# Mutations at the interface between a minibinder and a GCN5-related N-acetyltransferase

The surface covered by the binder combined a hydrophobic patch between helices, flanking basic side chains, and a stretch of backbone open to hydrogen bonding. It belonged to a GCN5-related N-acetyltransferase, which the 65-residue minibinder met with its third and fourth helices and its C-terminal tail.

Target sequence: MDFSYKYITGDCLSSAELYTILMLRSEVFVVEQNCVYQDIDGEDLSQLTTHVICYSQDKKVAAYSRILYQHTSETGLAKIGRVIVQKKFRGLRLGSSLLQHSIDQIKQEKSANTITGMKLSAQSHLAKFYGALGFTSVGDVYDEDGIPHIDMISDLS

Starting binder: MEELLKMTPEELKEFLEEMRKQMEPGEFAKFMRAVTQNEELREKFEEELDEFIKEAFDSGILYLR

Modelled complex:
Amino acid sequence: MDFSYKYITGDCLSSAELYTILMLRSEVFVVEQNCVYQDIDGEDLSQLTTHVICYSQDKKVAAYSRILYQHTSETGLAKIGRVIVQKKFRGLRLGSSLLQHSIDQIKQEKSANTITGMKLSAQSHLAKFYGALGFTSVGDVYDEDGIPHIDMISDLS
Amino acid sequence: MEELLKMTPEELKEFLEEMRKQMEPGEFAKFMRAVTQNEELREKFEEELDEFIKEAFDSGILYLR
């Protein structure tokens, strides 16, 4: 089964693309995970937001992530989040593929010179997993809706 | 959790896979969080839990918000 990746900034989203993205995020985070969190947070339409979309051969969204550059000029870091694999496409190694494509996109957009690395907000029990992917914990553990989190960064190289 | 500590590595792998199949995904995520935060289970089954977490992420069961 073949997959293709599309990268769309928030200011270039069509209404159909935005609706599809938000529908997937609602399906996974709210319905499946029962996650009480303001998923639609005001960042999705910015030119400093890149949506990473994995499409199946029949044009279904199979996986998705979001890259935020809103604070990169101050920190040097692009933030990866909202990593999702659609339930029907699980078991196909798309989680790893999606993360790698997101990292590669950051490297390519870095012609802007201000990007020195990447960050994510990890649930602290997954820190070892992200460590094996090259991320390092920074700062202290903090609560996010009752779940311990820690920021993790990876230098671009 | 004490009952999990009495398992062999092979028994734990089978148990975790059975729980993944039977539990709703959100409940399974909560279960795995509890298992991976338990110091005794982490000490005894570090490799098994690390491999299971990797497989869960590769399959898309784990999420990054």
């Amino acid at each position: 089964m073949d997959f293709s990746y599309k990268y769309i900034t928030g200011d270039c989203l069509s209404s159909a693309e935005l609706y599809t993205i938000l529908m997937l995020r609602s399906e996974v985070f709210v319905v499946e995970q029962n996650c009480v969190y303001q998923d639609i947070d005001g960042e999705d339409l910015s030119q400093l937001t890149t949506h990473v979309i994995c499409y199946s051969q029949d044009k279904k969204v199979a996986a998705y992530s979001r890259i935020l550059y809103q604070h990169t000029s101050e920190t040097g870091l692009a933030k990866i989040g909202r990593v999702i694999v659609q339930k029907k496409f699980r078991g196909l190694r798309l989680g790893s593929s999606l993360l790698q494509h997101s990292i590669d996109q950051i490297k390519q957009e870095k012609s802007a010179n201000t990007i020195t690395g990447m960050k994510l907000s990890a649930q602290s029990h997954l820190a070892k997993f992200y460590g094996a992917l090259g991320f390092t914990s920074v700062g202290d553990v903090y609560d996010e809706d009752g779940i311990p989190h820690i920021d993790m960064i990876s230098d671009l190289s | 959790m004490e009952e999990l500590l009495k398992m062999t590595p092979e028994e734990l792998k089978e148990f975790l896979e059975e729980m993944r199949k039977q539990m709703e995904p959100g409940e399974f995520a909560k279960f795995m969080r509890a298992v991976t935060q338990n110091e005794e289970l982490r000490e005894k089954f570090e490799e098994e839990l690390d491999e299971f977490i990797k497989e869960a992420f590769d399959s898309g069961i784990l999420y990054l918000r």

All structures were predicted by computer, and all outcomes were calculated from the modelled interfaces rather than measured. Each variant was built on the current lead, initially the starting binder, and compared with it.

## 1. P25I, K54L and S59L

Together, P25I, K54L and S59L weakened predicted binding. P25, in helix 3, had rested against target E32. In helix 4, K54 had grazed target F129, and S59 had shared a backbone hydrogen bond with target G91. The variant could not be placed reliably, and no single mutation could be blamed.

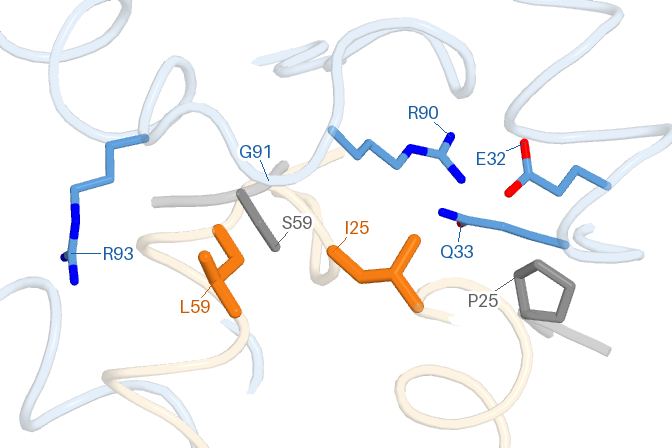
S59L and P25I near target E32, Q33, G91 and R93, with old side chains gray, new ones orange and target residues blue. Each close-up shows one of several predicted models, with close polar atoms joined by dashes; a bond that most other predictions lack is treated as absent in the text.

## 2. R33Y

R33Y left predicted binding about the same and was not kept. The helix 3 arginine had hydrogen-bonded to target Q123 and packed against H125 and I147, whereas tyrosine lay against S124. The binder shifted, and new contacts, including its M32 with target H125, may have offset the losses.

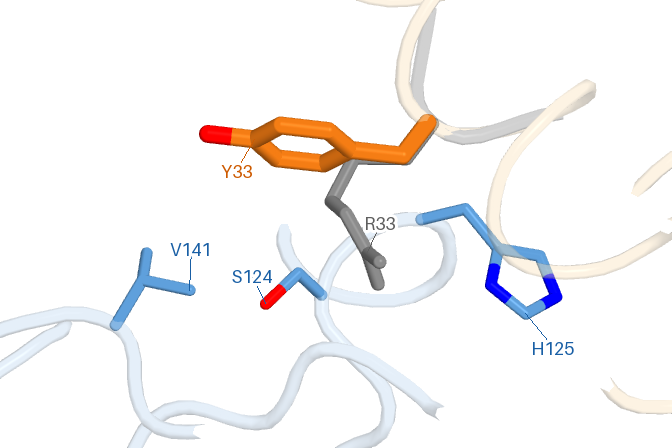
R33Y near target S124, H125 and V141, with the old binder superposed on the new pose.

## 3. D50T

The D50T variant scored below the current lead. D50, in helix 4, had formed a salt bridge with target K128. No dependable model emerged, but threonine lacks the charge and is less suited to a helix, either of which could explain the decline.

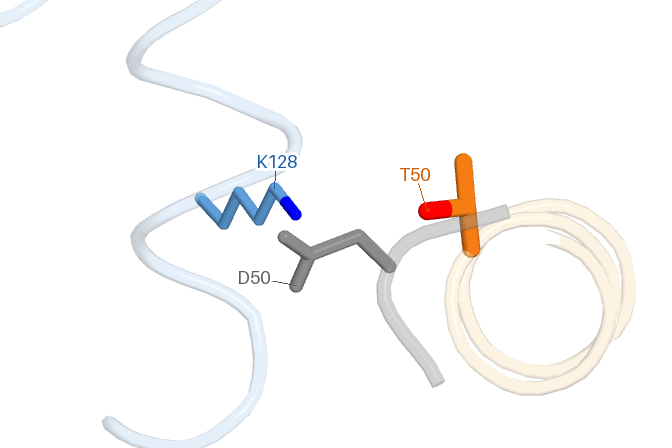
D50T beside target K128.

## 4. F57I

F57I was predicted to diminish binding. From helix 4, F57 had nestled among target G95, L99, F129 and Y130. Isoleucine probably could not fill this hydrophobic patch as the flat ring did, although its placement was uncertain.

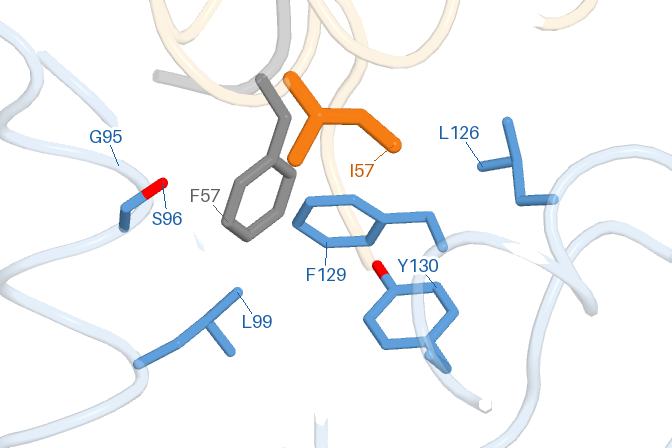
F57I among target G95, L99, F129 and Y130.

## 5. G26I, I53V and S59P

The combination of G26I, I53V and S59P was predicted to bind worse. G26 had skimmed target E32 and Q33, while I53 had packed against target L126 and F129. The new complex was poorly defined. Valine may have reduced that packing, or proline may have distorted the backbone that bonded to target G91.

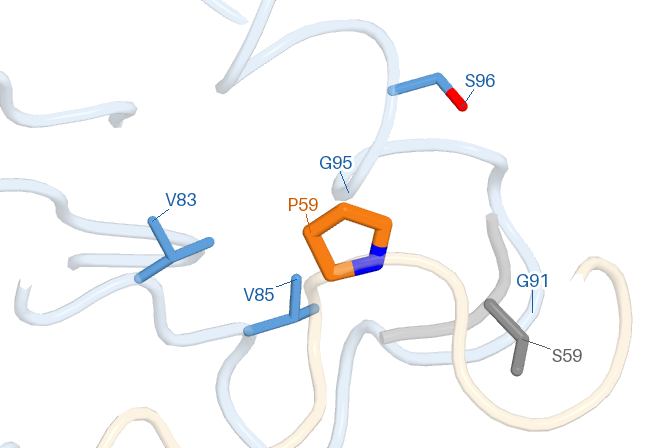
S59P near target V83, V85 and G91, with the variant superposed on the earlier pose.

## 6. D58E, Y63H and L64Q

Predicted binding was weaker with D58E, Y63H and L64Q. D58 had formed a salt bridge with target R93 and hydrogen bonds along R93 to S96. In the tail, Y63 had met target F29 and Q33, and L64 had sat among target I80, G81, V83 and L120. Polar glutamine plausibly suited that pocket poorly, but it was not tested alone, and the variant's contacts were unresolved.

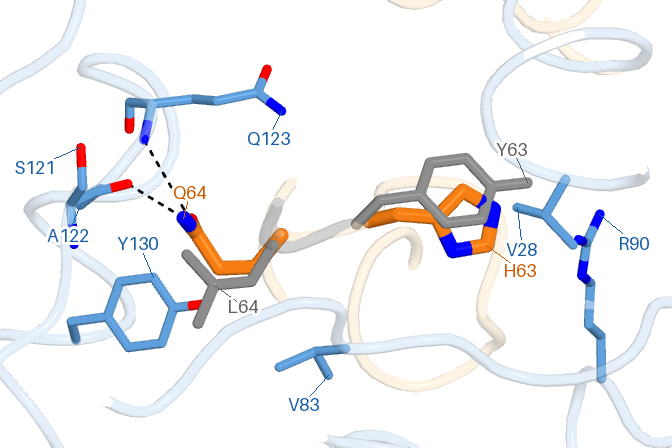
L64Q and Y63H near target V28, V83, R90 and Q123.

## 7. Q37M, F57L and R65L

With Q37M, F57L and R65L, the design was expected to be a weaker binder. Q37 had only brushed target H125 and P148, but R65 had lain against target F29, C35 and Y37 and paired with D145. No trustworthy arrangement was found. Given the F57I result, losing the aromatic ring was a likely contributor.

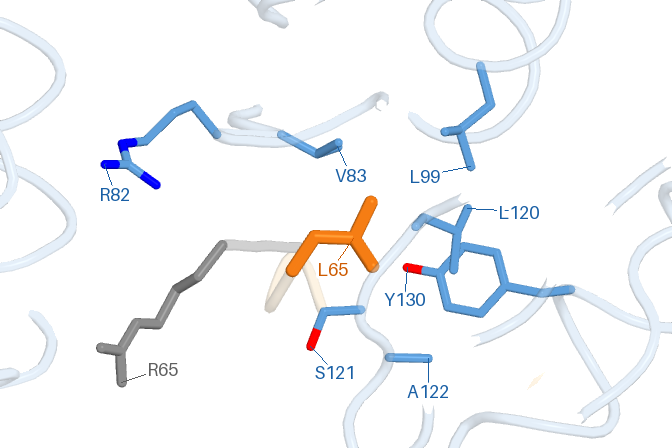
R65L with target R82, V83, L120 and Y130.

## 8. E46Y

E46Y lowered predicted binding. E46, in helix 4, had joined D50 in pairing with target K128. The variant's position was unclear, but a neutral tyrosine cannot form that salt bridge, suggesting that the charge mattered.

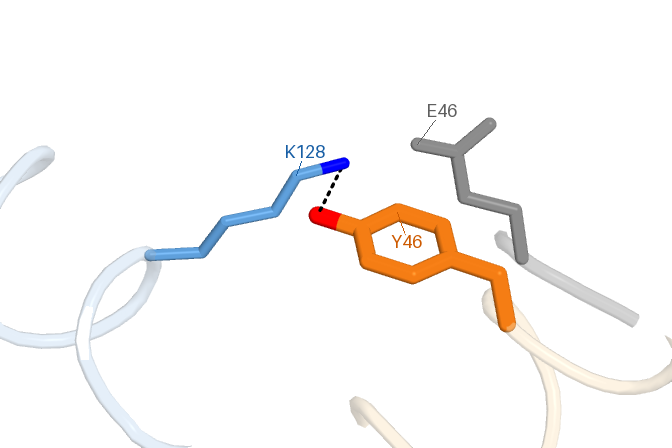
E46Y beside target K128.

## 9. F57V

F57V scored below the current lead. Valine is smaller still than isoleucine and presumably left the patch around target L99 and F129 underfilled, though the model was too uncertain to show this.

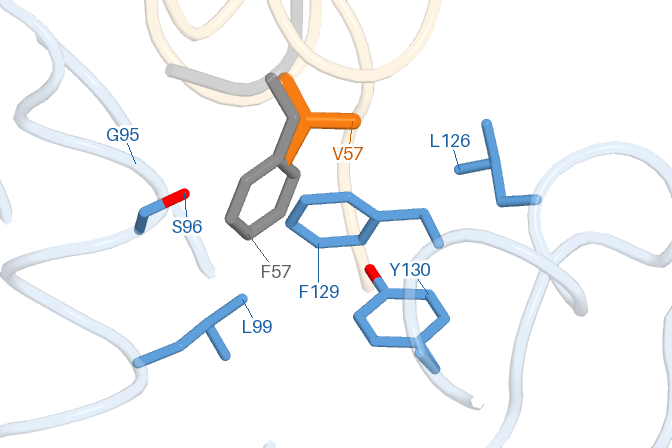
F57V among target G95, L99, F129 and Y130.

## 10. P25D, Q37F and G60A

P25D, Q37F and G60A were jointly predicted to diminish binding. Without a reliable structure, the cause remained open. Aspartate at position 25 might have repelled target E32, while alanine might have constrained the turn where G60 had hydrogen-bonded through its backbone to target R90.

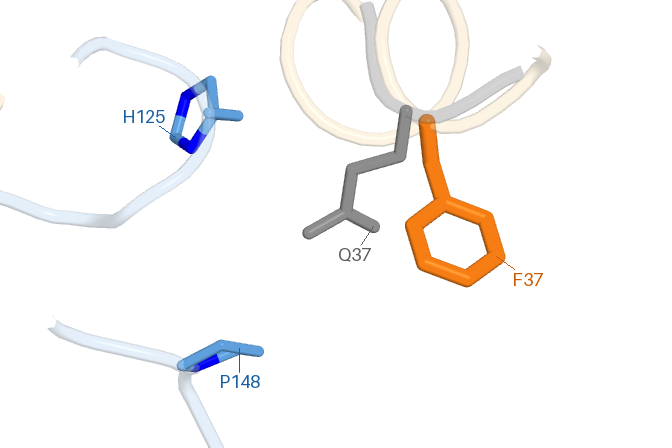
Q37F near target H125 and P148, with the variant superposed on the earlier pose.

## 11. E46A, K54I and D58N

A variant carrying E46A, K54I and D58N was predicted to bind worse. It lacked the acids that had paired with target K128 and R93 from positions 46 and 58, and it settled into no convincing orientation. Lost charge pairing would agree with the E46Y result, although the mutations were not separated.

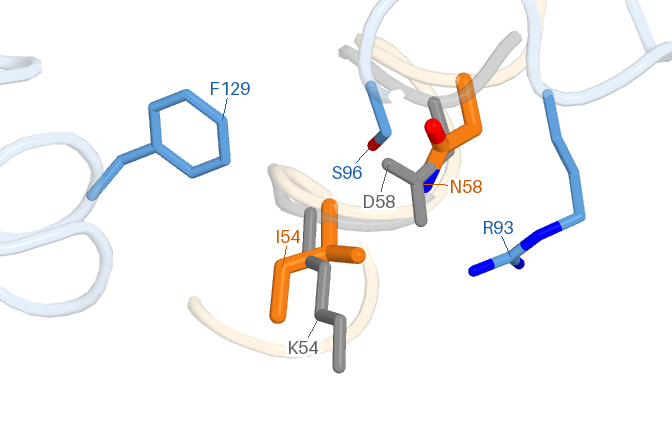
D58N and K54I near target R93, S96 and F129, with the variant superposed on the earlier pose.

## 12. D50E, S59N and R65N

D50E, S59N and R65N were together predicted to boost binding, and this variant became the current lead. E50 stayed against target K128 but exchanged the salt bridge for a hydrogen bond to the F129 backbone. N59 kept the backbone bond to target G91, packed against it and added a hydrogen bond to the R93 backbone.

N65 gave up the arginine's packing and salt bridge but retained its backbone bonds to target R82. Nearby, binder D58 gained packing against target S96 and lost its backbone bond to R93. The new hydrogen bonds may have outweighed the losses, but no mutation could be credited alone.

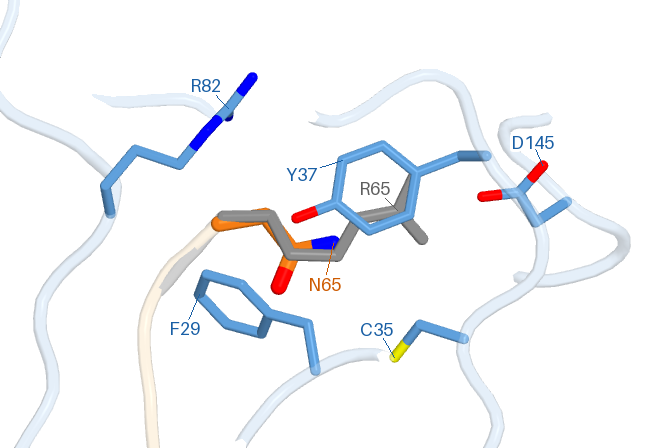
R65N near target F29, C35, Y37, R82 and D145.

## 13. A29N

Predicted binding was far stronger with A29N, which was carried forward. The helix 3 alanine had made no consistent contact, whereas asparagine packed against target Q33 and hydrogen-bonded to it, as two amides readily can. In the tail, I61 gained contact with target R90, L62 with target L126, and Y63 with target Q123, although D58 lost its hydrogen bond to target S96. An extra anchor on helix 3 may have helped seat the tail.

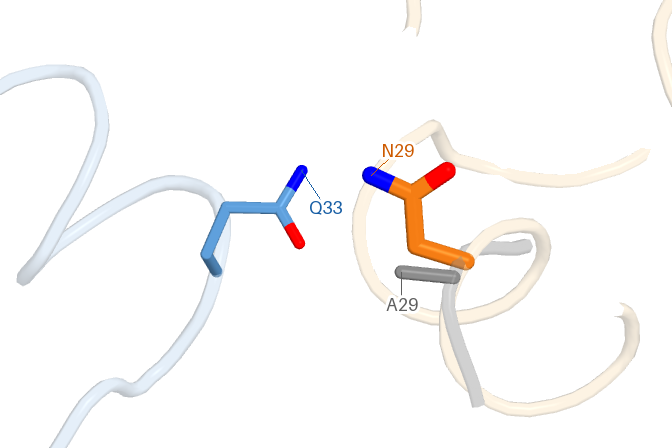
A29N beside target Q33.

## 14. Q37L

The Q37L variant was expected to be a weaker binder and was set aside. Leucine packed against target H125, which the helix 3 glutamine had scarcely reached, so the contacts did not explain the decline.

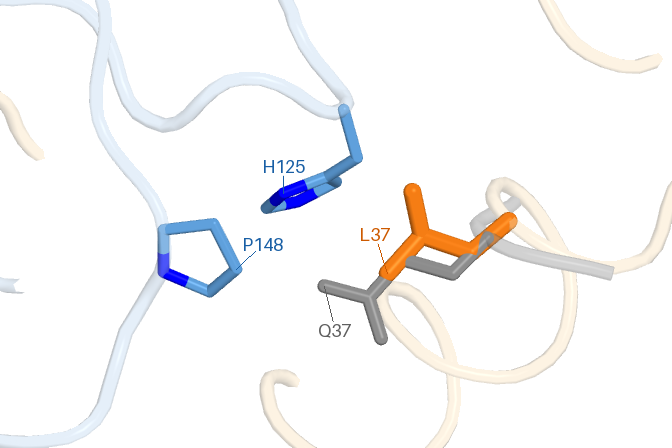
Q37L near target H125 and P148.

## 15. R33T, Q37L and K54Y

Combining R33T, Q37L and K54Y gave a variant that scored far below the current lead. Its placement was unreliable. Threonine was probably too short to reproduce the contacts of R33 with target Q123, H125 and I147, and tyrosine may have crowded target F129, where K54 had packed. Q37L had already been unfavorable alone.

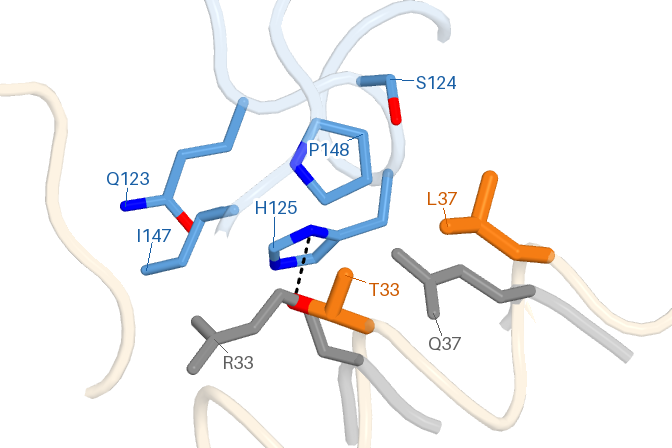
R33T and Q37L near target Q123, H125, I147 and P148.

## 16. G26N, E46D and I61L

With G26N, E46D and I61L, the design was predicted to bind better and became the current lead. N26 packed against target Q33, which glycine had only skimmed. D46 preserved the salt bridge with target K128, and L61 the packing against target R90. However, N29 lost its contacts with target Q33, and Y63 its hydrogen bond to target Q123. N26 appeared to take over at Q33, but the source of the net gain was unclear.

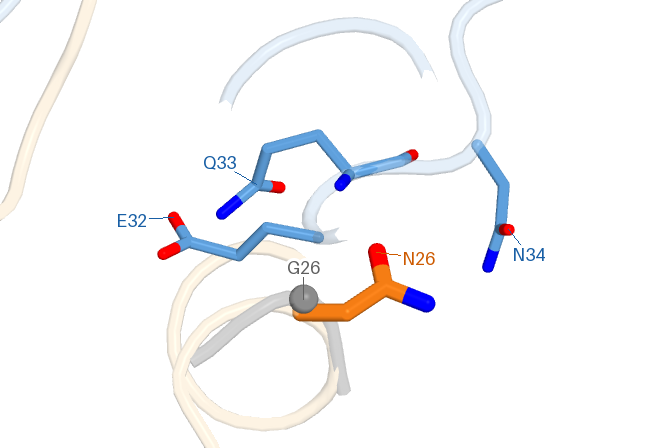
G26N near target E32, Q33 and N34.

## 17. L62I

L62I scored about level with the current lead and was not adopted. Both isomers rested against target L126, suggesting that this tail position tolerated either hydrophobic shape.

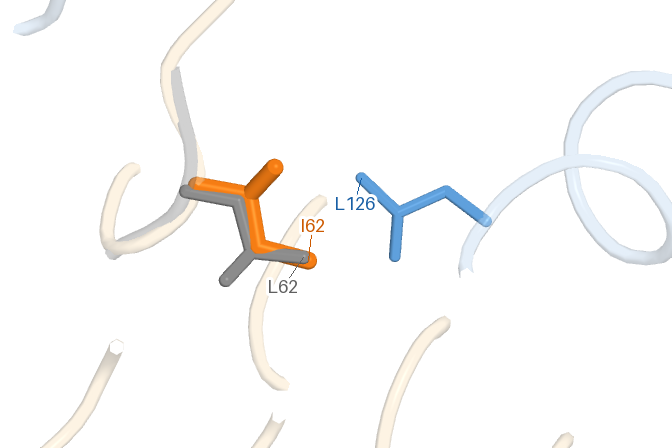
L62I beside target L126.

## 18. E50Q, F57Y and N59I

Predicted binding was far weaker after E50Q, F57Y and N59I, and the current lead stood. The complex could not be modelled with confidence. Glutamine removed a charge beside target K128, tyrosine may have forced a hydroxyl into the patch around target L99, and isoleucine's side chain could not hydrogen-bond to the target R93 backbone. Any of these could have contributed.

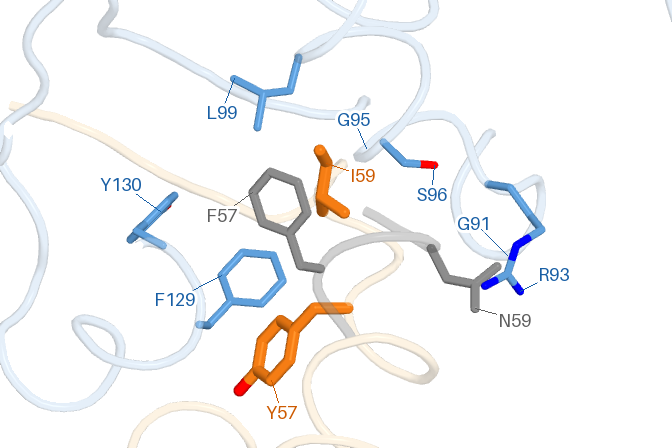
F57Y and N59I near target G91, R93, L99 and F129, with the variant superposed on the earlier pose.

## The final design and the target's preferences

Variant 16 was the best overall and was predicted to bind far better than the starting binder. It carried G26N, A29N, E46D, D50E, S59N, I61L and R65N.

Final sequence: MEELLKMTPEELKEFLEEMRKQMEPNEFNKFMRAVTQNEELREKFDEELEEFIKEAFDNGLLYLN

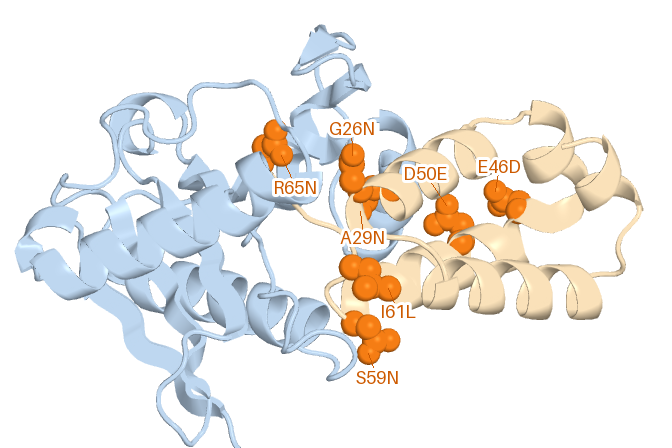
The final complex, with the target pale blue, the binder pale orange and side chains that differ from the start as orange spheres.

The predictions favored a hydrophobic center, with phenylalanine at binder position 57 against target G95, L99 and F129. Aliphatic residues supported it: I53 and L62 beside target L126, and L64 in the pocket around target I80 and V83. The best design placed acids at 46 and 50 facing target K128, and at 55 and 58 facing target R93.

Small amides suited the margins. Asparagine at 29 gave the only gain attributable to a single mutation, while asparagines at 26, beside target Q33, and at 59, beside target G91 and R93, belonged to favorable combinations. The tail held target R82 and V83 through backbone hydrogen bonds and did not need a terminal arginine.

The predictions argued against smaller branched side chains at 57, tyrosine at 46, threonine at 50 and leucine at 37. More tentatively, because the evidence came only from combined mutations, they disfavored hydrophobic residues or proline at 59 and a polar residue at 64.